# Substitutions at a nanobody interface with a DUF2185 domain-containing protein

## The site and the starting binder

One tyrosine stands out on the surface considered here: an aromatic side chain on a β-strand, with acidic residues close by. It belongs to a DUF2185 domain-containing protein from a Planctomycetota bacterium, and the binder set against it was a nanobody of 122 residues. The structures and the binding changes below are a model's output; none was observed in an experiment.

Target sequence: MSDHSTVWPFDEPSNVAVYTSTHVMRAGLPVLLVTHDDGDGAWQFHYGGDVEDVDAMIVALASVLKLHPELSELADLPYGWKAERESPEHPWVRKPRVDS

Starting binder sequence: QVQLVESGGGLVQAGGSLRLSCAASGRTDSILAVGWFRQAPGKERDIVAAILIYTGGTYYADSVKGRFTISRDNAKNTVYLQMNSLKPEDTAVYYCNALLRTDDPRLFGSSWGQGTQVTVSS

Computed backbone of the complex, before any changes:
Amino acid sequence: MSDHSTVWPFDEPSNVAVYTSTHVMRAGLPVLLVTHDDGDGAWQFHYGGDVEDVDAMIVALASVLKLHPELSELADLPYGWKAERESPEHPWVRKPRVDS
Amino acid sequence: QVQLVESGGGLVQAGGSLRLSCAASGRTDSILAVGWFRQAPGKERDIVAAILIYTGGTYYADSVKGRFTISRDNAKNTVYLQMNSLKPEDTAVYYCNALLRTDDPRLFGSSWGQGTQVTVSS
Repeated sequence: MSDHSTVWPFDEPSNVAVYTSTHVMRAGLPVLLVTHDDGDGAWQFHYGGDVEDVDAMIVALASVLKLHPELSELADLPYGWKAERESPEHPWVRKPRVDS
Repeated sequence: QVQLVESGGGLVQAGGSLRLSCAASGRTDSILAVGWFRQAPGKERDIVAAILIYTGGTYYADSVKGRFTISRDNAKNTVYLQMNSLKPEDTAVYYCNALLRTDDPRLFGSSWGQGTQVTVSS
């Protein structure tokens, strides 16, 4: 099974590695900060606060979307951009990362 | 400022084994995780395996579970990928990647090696 092309919004395959933290994957905190990094094309999904070293996680992109399906709206976030929001009830604000 | 150098690639017959090494230098105390990725011609770069430095947790792609093992040697700042029961579809350039602590505490950086070719002949 290649993918669920009718429902899979990202250019990357569903099993691509993405970076996140236990806050998102285990504690159930909402995703408030997303980056699509220009150096390696990697995605990061974060709760917006500080992430301790022990909280770092690498998971499949599909695992994040299973818990947070609304993130599919960011699939067109360009390389080198980030998206932030104050809460799940606020719209995403997209901007280039300053250093990229 | 983390440099990664992969080694251990080569040509091997199907059913054979290789061990890849990823040697890290520079600010290695900033490394939070190391992963192995691979890219075959015409395909995207896919995760193969990863290891979390502080917890020791590991991840494997379904296509390699039971055949590949990721491990690390803290004394040498080196992460290994033991690849057993190799198949022609494992042919790819293999890259190691380090997830890094940066000045922004809310997110991570990364560094990539230049890759090592693995070719599995039938």

Numbering runs sequentially along each chain as shown, not by an antibody scheme. The tyrosine is Tyr19 of the target. In the starting model, binder Asn97 hydrogen-bonded to it and binder Leu99 packed against it, both from CDR3. The same loop supplied most of the interface. Its Arg101 reached target Val51 and Asp53, Arg106 lay over target Gly48 and Gly49 and paired with Glu84, and Phe108 packed on target His46, Val51 and Ala56. CDR1, CDR2 and a few framework residues covered the edges.

In each round, substitutions were made in the best design so far, called the template, and the result was compared with it.

## Round 1: R101N and R106N

A note on R101N with R106N, both in CDR3: the pair was predicted to weaken affinity for the target by a large margin, and the template stayed as it was. Arg101 had hydrogen-bonded to the backbone of target Val51 and formed a salt bridge with Asp53. Arg106 had packed on target Leu33, Gly48 and Gly49 and paired with Glu84, despite lying near the like-charged Lys82. With both asparagines the model gave no reliable placement, so no new contacts can be described. Asparagine is shorter than arginine and uncharged, which may have left too little to hold the loop; the two changes were not separated.

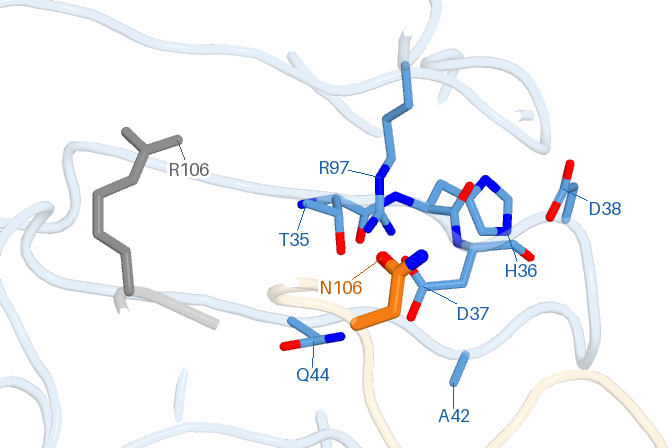
Binder R106N laid onto the earlier design's pose, with the old side chain in gray, the new one in orange and target residues including Thr35, Asp37, Gln44 and Arg97 in blue. Dashes in these pictures mark polar contacts in a single prediction; the text follows the consensus of the predictions, so the two can differ.

## Round 2: R101L

Consider R101L alone, which was predicted to leave binding about where it was; the template was kept. The hydrogen bond to target Val51 and the salt bridge with Asp53 both disappeared, and Leu101 only grazed Val51. Elsewhere, binder Leu52 packed on target Ala56 and Phe108 added contacts with Tyr19 and Gln44, while binder Glu44 lost its packing on Pro13. The extra packing may have offset the lost polar contacts.

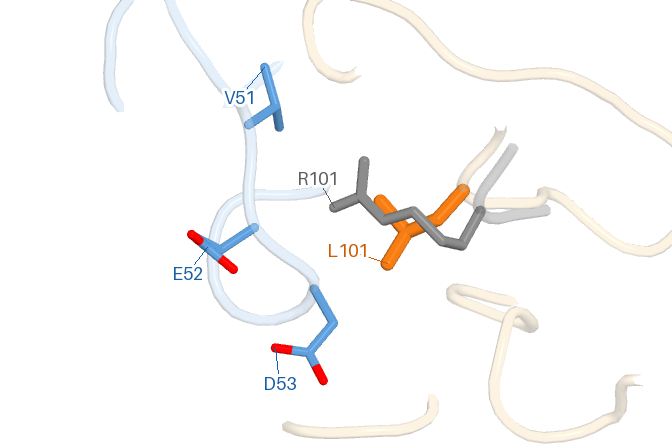
Binder R101L beside target residues Val51, Glu52 and Asp53.

## Round 3: T55S and N97L

With T55S in CDR2 and N97L in CDR3, the binder was predicted to bind the target more readily, and both substitutions entered the template. At position 55, serine made the same slight contact with target Val54 as threonine had. At position 97, the hydrogen bond to target Tyr19 gave way to packing by leucine. A nonpolar side chain may suit the tyrosine ring better than an amide, though the round did not isolate either change.

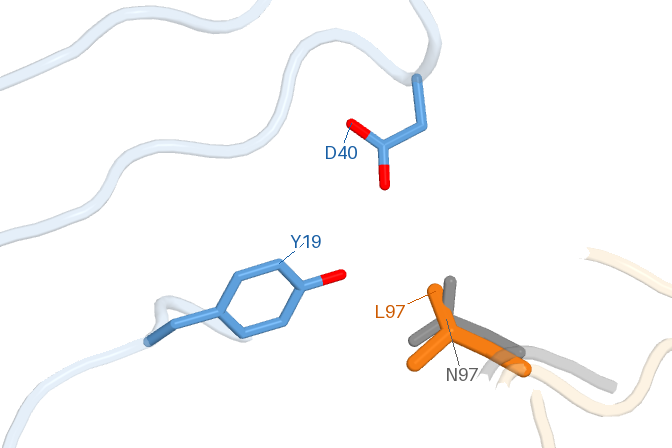
Binder N97L beside target residues Tyr19 and Asp40.

## Round 4: L107D and F108Y

A note on L107D with F108Y, neighbors in CDR3: together they were predicted to weaken affinity greatly, and neither was kept. Leu107 had packed on target Leu33 and Thr35; Asp107 packed on His46 instead and formed a salt bridge with Arg97. Tyr108 retained the contacts of Phe108 and added hydrogen bonds to the backbone of target Glu52 and Ala56. Binder Arg101 lost its hydrogen bond to Val51 but packed on Asp53. These contacts do not account for so large a drop. One possibility is the cost of placing a charge where a nonpolar side chain had packed.

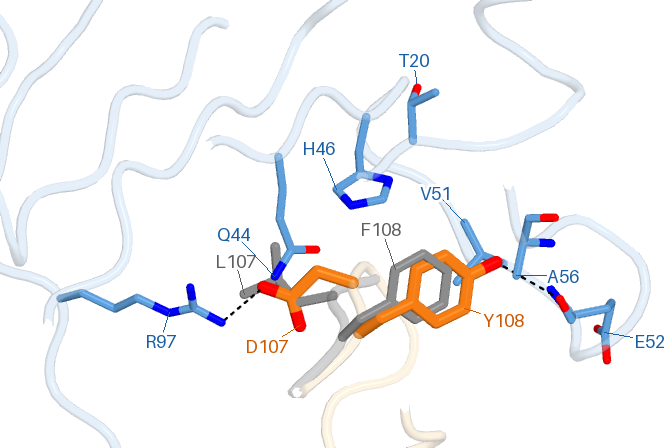
Binder L107D and F108Y beside target residues including Gln44, His46, Glu52, Ala56 and Arg97.

## Round 5: R101Q

Consider R101Q, which was predicted to worsen binding; arginine stayed in the template. Glutamine kept neither the hydrogen bond to the backbone of target Val51 nor the salt bridge with Asp53, and made only slight contact with Asp53. That loss fits the direction of the result but does not explain it fully, since R101L gave up the same two contacts at no clear predicted cost.

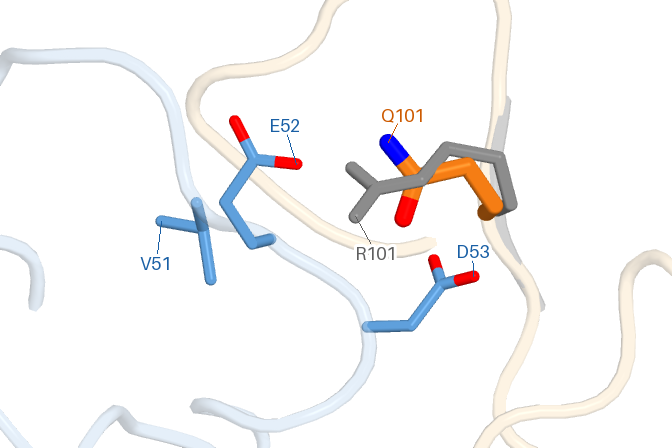
Binder R101Q beside target residues Val51, Glu52 and Asp53.

## Round 6: L107S

With L107S, the binder was predicted to bind the target about as before, and leucine was retained. The packing on target Leu33 and Thr35 was lost, and the smaller serine only skimmed Gln44, His46 and Arg97. A small polar group may be tolerable among these largely polar neighbors, although the contacts alone would have suggested some loss.

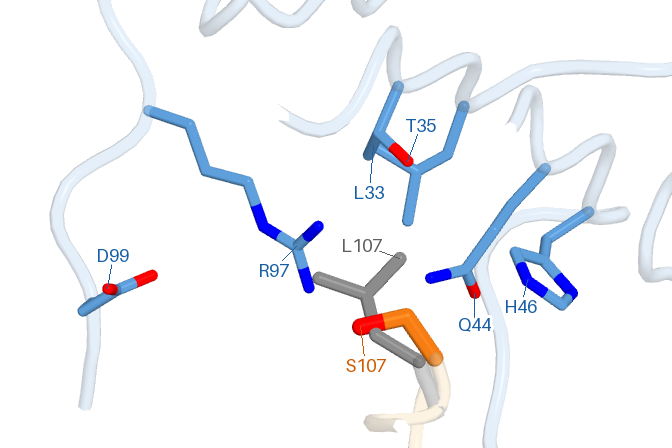
Binder L107S beside target residues including Leu33, Thr35, Gln44, His46 and Arg97.

## Round 7: L52R and S110R

A note on L52R in CDR2 with S110R in CDR3: the pair was predicted to improve affinity for the target, and both arginines joined the template. Leu52 had packed on target Met57. Arg52 hydrogen-bonded to the backbone of target Val54 and Ala56, while lying near the like-charged Arg26. Ser110 had hydrogen-bonded to target Asp40; Arg110 packed on Tyr19 and Asp37 and formed salt bridges with Asp37 and Asp40. Positive charge beside two aspartates is a plausible source of the gain, but the share due to each arginine is unknown.

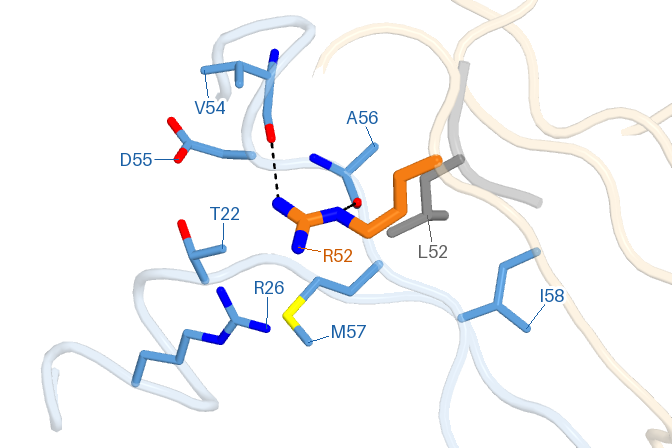
Binder L52R beside target residues including Arg26, Val54, Ala56 and Met57.

## Round 8: L97N and F108Y

Consider L97N with F108Y, which together were predicted to worsen binding; the template kept Leu97 and Phe108. Asn97 both hydrogen-bonded to and packed on target Tyr19. Tyr108 again kept the packing of phenylalanine and added hydrogen bonds to the backbone of Glu52 and Ala56. Binder Asp46 and Ile47 gained contacts with target Asn15, and Leu99 with Ala56, while Arg101 lost its hydrogen bond to Val51. The contact gains do not explain the decline. It may reflect a preference for a nonpolar partner at Tyr19, but F108Y could equally have contributed.

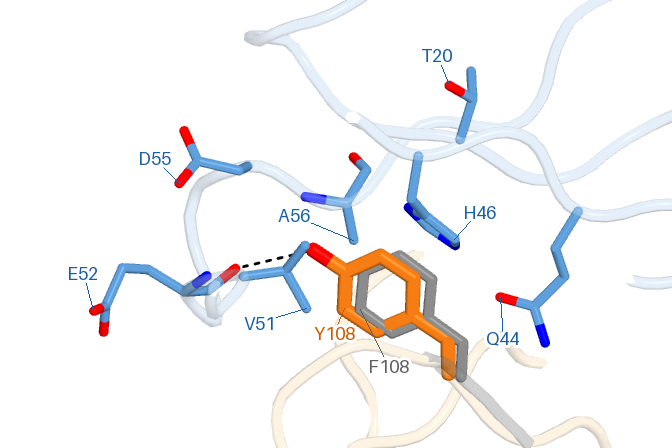
Binder F108Y beside target residues including Gln44, His46, Val51, Glu52 and Ala56.

## Round 9: R101K and R110W

With R101K and R110W, both in CDR3, the binder was predicted to bind the target far less readily, and neither was carried forward. Lys101 had no lasting contact with the target in place of arginine's bonds to Val51 and Asp53. Trp110 packed on target Tyr19 and Gln44 but gave up the salt bridges with Asp37 and Asp40. Binder Leu32, Ala33 and Ile47 also lost packing on target Ala56, Ile58 and Ala17, respectively. Tryptophan's lack of charge beside the aspartates may have contributed, alongside the change at 101.

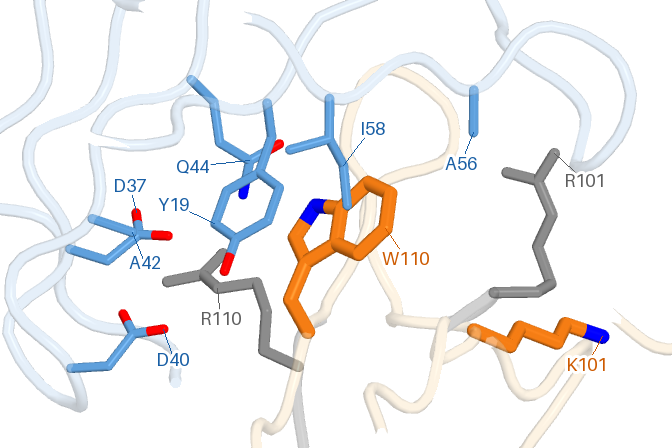
Binder R101K and R110W beside target residues including Tyr19, Asp37, Asp40 and Gln44.

## Round 10: R101Y and L107K

A note on R101Y with L107K, again in CDR3: the two were predicted to weaken affinity, and the template was unchanged. Tyr101 exchanged the contacts with target Val51 and Asp53 for a hydrogen bond to Glu52. Leu107, which in this template packed on target Leu33, Thr35, Gln44 and His46, became a lysine close to the like-charged Arg97. Binder Ala33 lost its packing on Ile58, and Arg52 its hydrogen bond to the backbone of Val54. Charge repulsion at Arg97 is a likely contributor, but the effect of R101Y was not separated from it.

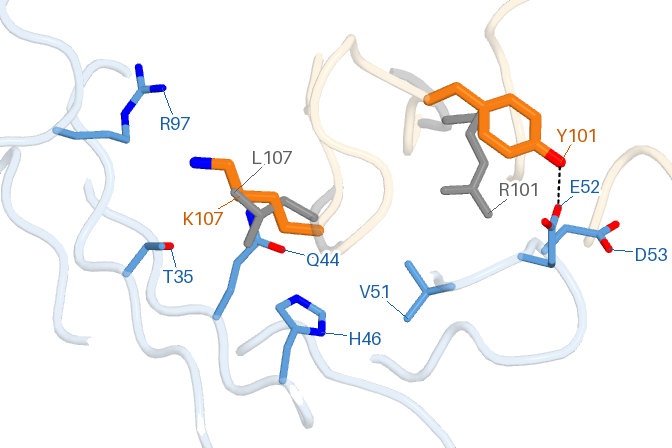
Binder R101Y and L107K beside target residues including Gln44, His46, Glu52, Asp53 and Arg97.

## Round 11: R106A and F108N

Consider R106A with F108N, which were predicted to worsen binding severely; both original residues stayed. Ala106 lost arginine's packing and its salt bridge with target Glu84, leaving only faint contacts around Gly49. Asn108 kept the hydrogen bond from its own backbone to target Gln44 but lost the packing on His46, Val51 and Ala56. Other contacts made by binder Arg101, Leu107 and Arg110 were lost too. Two smaller side chains probably left the center of the loop poorly filled, with the damage not divisible between them.

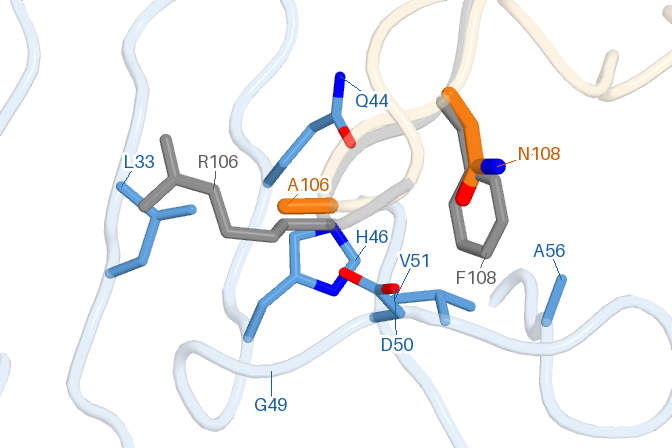
Binder R106A and F108N beside target residues including Leu33, Gln44, His46, Gly49 and Val51.

## Round 12: R106L and L107A

With R106L and L107A, the binder was predicted to bind the target much less readily, and neither entered the template. Leu106 packed on target Gly49 and its backbone hydrogen-bonded to His46, but the contacts with Leu33, Gly48 and Glu84 were gone. Ala107 merely brushed Gln44, His46 and Arg97. Binder Asp46 and Arg52 gained packing on target Asn15 and Met57, while Pro105 lost its packing on Asp50. The reduced size of both side chains may underlie the drop; the pair was not resolved.

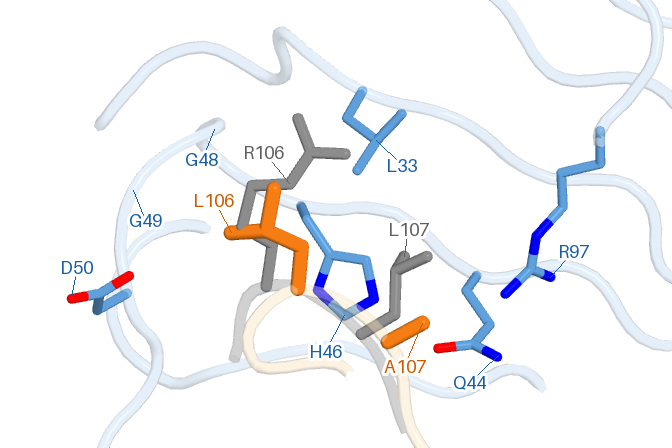
Binder R106L and L107A beside target residues including Leu33, His46, Gly48, Gly49 and Arg97.

## Round 13: L97V and L107F

A note on L97V with L107F: the pair was predicted to leave affinity for the target roughly as it was, and the leucines remained. Val97 made only light contact with target Tyr19. Phe107 packed on Arg97 rather than on Leu33, Thr35, Gln44 and His46. Binder Asp46 and Ile47 gained contacts with target Asn15, and Ile47 also packed on Val59. Those gains may have balanced the losses in CDR3.

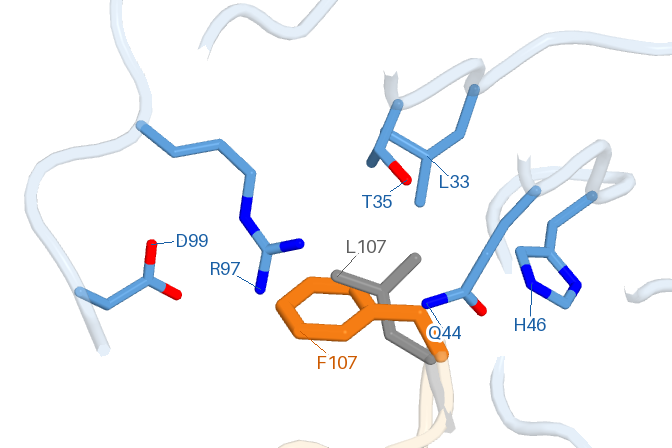
Binder L107F beside target residues including Leu33, Thr35, Gln44, His46 and Arg97.

## Round 14: A50S and R106Y

Consider A50S in CDR2 with R106Y in CDR3, which were predicted to leave binding much the same; the template did not change. Ser50 packed on target Ile58 and hydrogen-bonded to its backbone, where alanine had made only slight contact. Tyr106 packed on Gly49 and Asp50 but lost the salt bridge with Glu84 and the packing on Leu33 and Gly48. Binder Ile47 gained contacts with target Asn15, while Pro105, Leu107 and Arg110 each lost one. Tyrosine's bulk may partly replace arginine's, though A50S could have masked a cost.

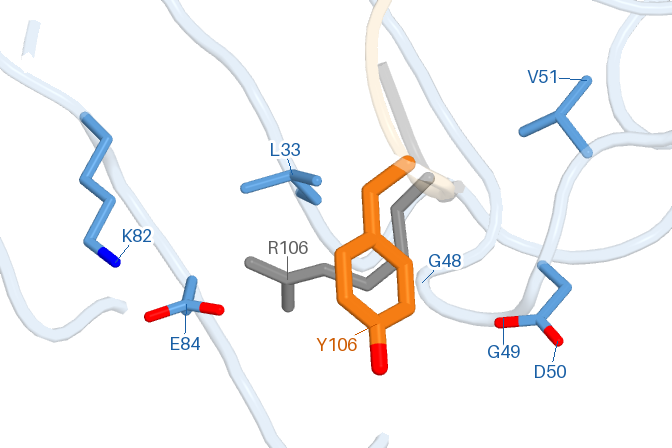
Binder R106Y beside target residues including Gly48, Gly49, Asp50, Lys82 and Glu84.

## Round 15: R52D and R110Y

With R52D and R110Y, the binder was predicted to bind the target less readily, and both arginines were retained. Asp52 packed on target Met57 but lost the hydrogen bonds to the backbone of Val54 and Ala56. Tyr110 packed on Tyr19, Asp37 and Ala42 and hydrogen-bonded to Asp40, without the former salt bridges. Binder Leu107 also lost packing on Gln44 and His46. Losing positive charge near the target's aspartates may have mattered, but the two positions changed together.

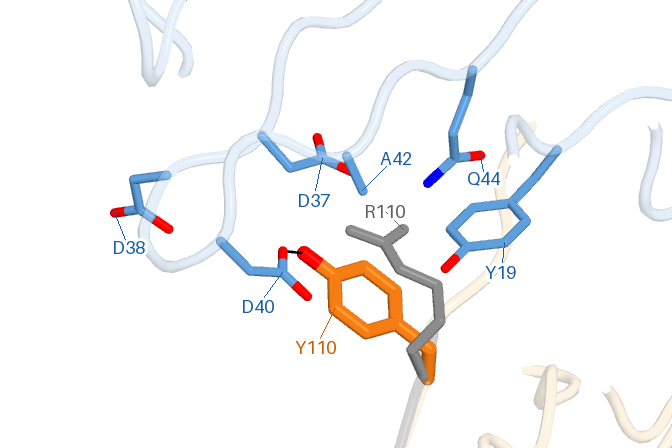
Binder R110Y beside target residues including Tyr19, Asp37, Asp40, Ala42 and Gln44.

## Round 16: L99V

A note on L99V, a single CDR3 change: it was predicted to leave affinity for the target essentially unaltered, and leucine stayed. Valine packed on target Tyr19 and Ile58 just as leucine had; only binder Ala33's packing on Ile58 was lost. A slightly smaller nonpolar side chain appears sufficient here.

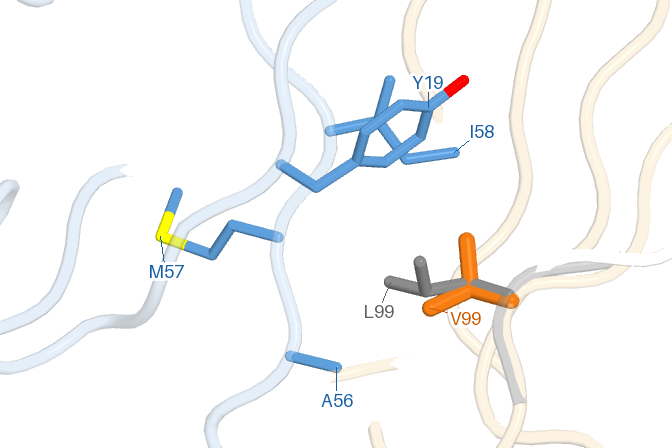
Binder L99V beside target residues Tyr19, Ala56, Met57 and Ile58.

## Round 17: R101T

Consider R101T, which was predicted to improve binding and was taken into the template. Thr101 made no lasting contact with the target, so the gain did not come from new bonds of its own. Binder Arg52 now packed on target Asp53 and hydrogen-bonded to its backbone. Binder Phe37 moved its packing from Ala17 to Ile58, while Leu32 and Ala33 lost contacts with Ala56 and Ile58. Removing the larger, charged Arg101 may have let Arg52 engage Asp53, but the contacts do not prove this.

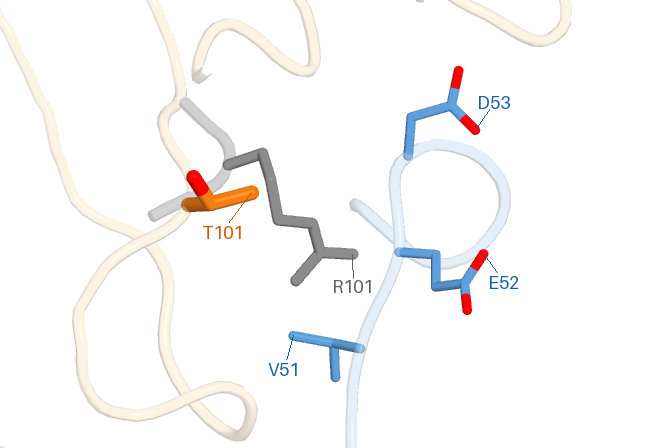
Binder R101T beside target residues Val51, Glu52 and Asp53.

## The resulting design

The best design overall was the one from this last round, carrying L52R, T55S, N97L, R101T and S110R. It was predicted to bind far better than the starting binder, and its interface was modelled with confidence.

Final binder sequence: QVQLVESGGGLVQAGGSLRLSCAASGRTDSILAVGWFRQAPGKERDIVAAIRIYSGGTYYADSVKGRFTISRDNAKNTVYLQMNSLKPEDTAVYYCLALLTTDDPRLFGRSWGQGTQVTVSS

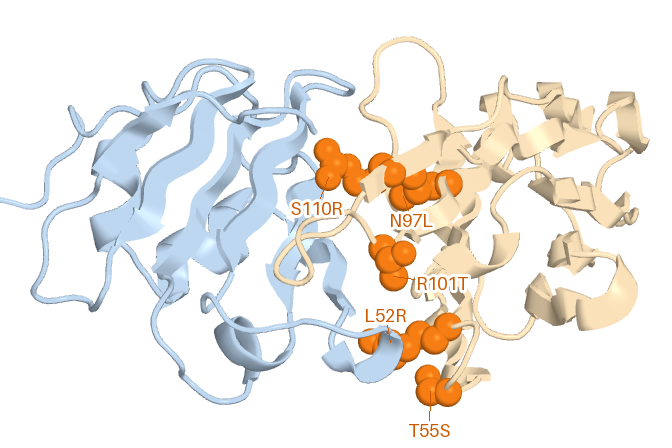
The whole final complex, with the target in pale blue, the binder in pale orange and the side chains that differ from the start as orange spheres.

## What this target wants from a binder

The predictions favor a CDR3 that carries most of the interface. Against target Tyr19, they favor nonpolar side chains at binder positions 97 and 99: leucine at 97 accompanied a gain, its reversal to asparagine a loss, and valine was tolerated at 99. Beside target Asp37 and Asp40, they favor arginine at 110; tryptophan and tyrosine there accompanied losses, always with a second change.

At 106, a long or bulky side chain looks advisable over the target's glycine loop. Arginine was never bettered, tyrosine held level alongside A50S, and asparagine, alanine and leucine all appeared in sharply weakened pairs. At 108, phenylalanine's packing on target His46, Val51 and Ala56 seems worth keeping, and the extra hydrogen bonds of tyrosine brought no visible benefit. At 107, leucine is a sound default and serine was tolerated, while either charge is best avoided.

Position 101 shows that a visible contact need not be a valuable one: threonine was predicted to do better than an arginine with a salt bridge, leucine did about as well, and glutamine did worse. Arginine at 52 appears useful for reaching the target backbone around Asp53 to Ala56, though it was never tested alone.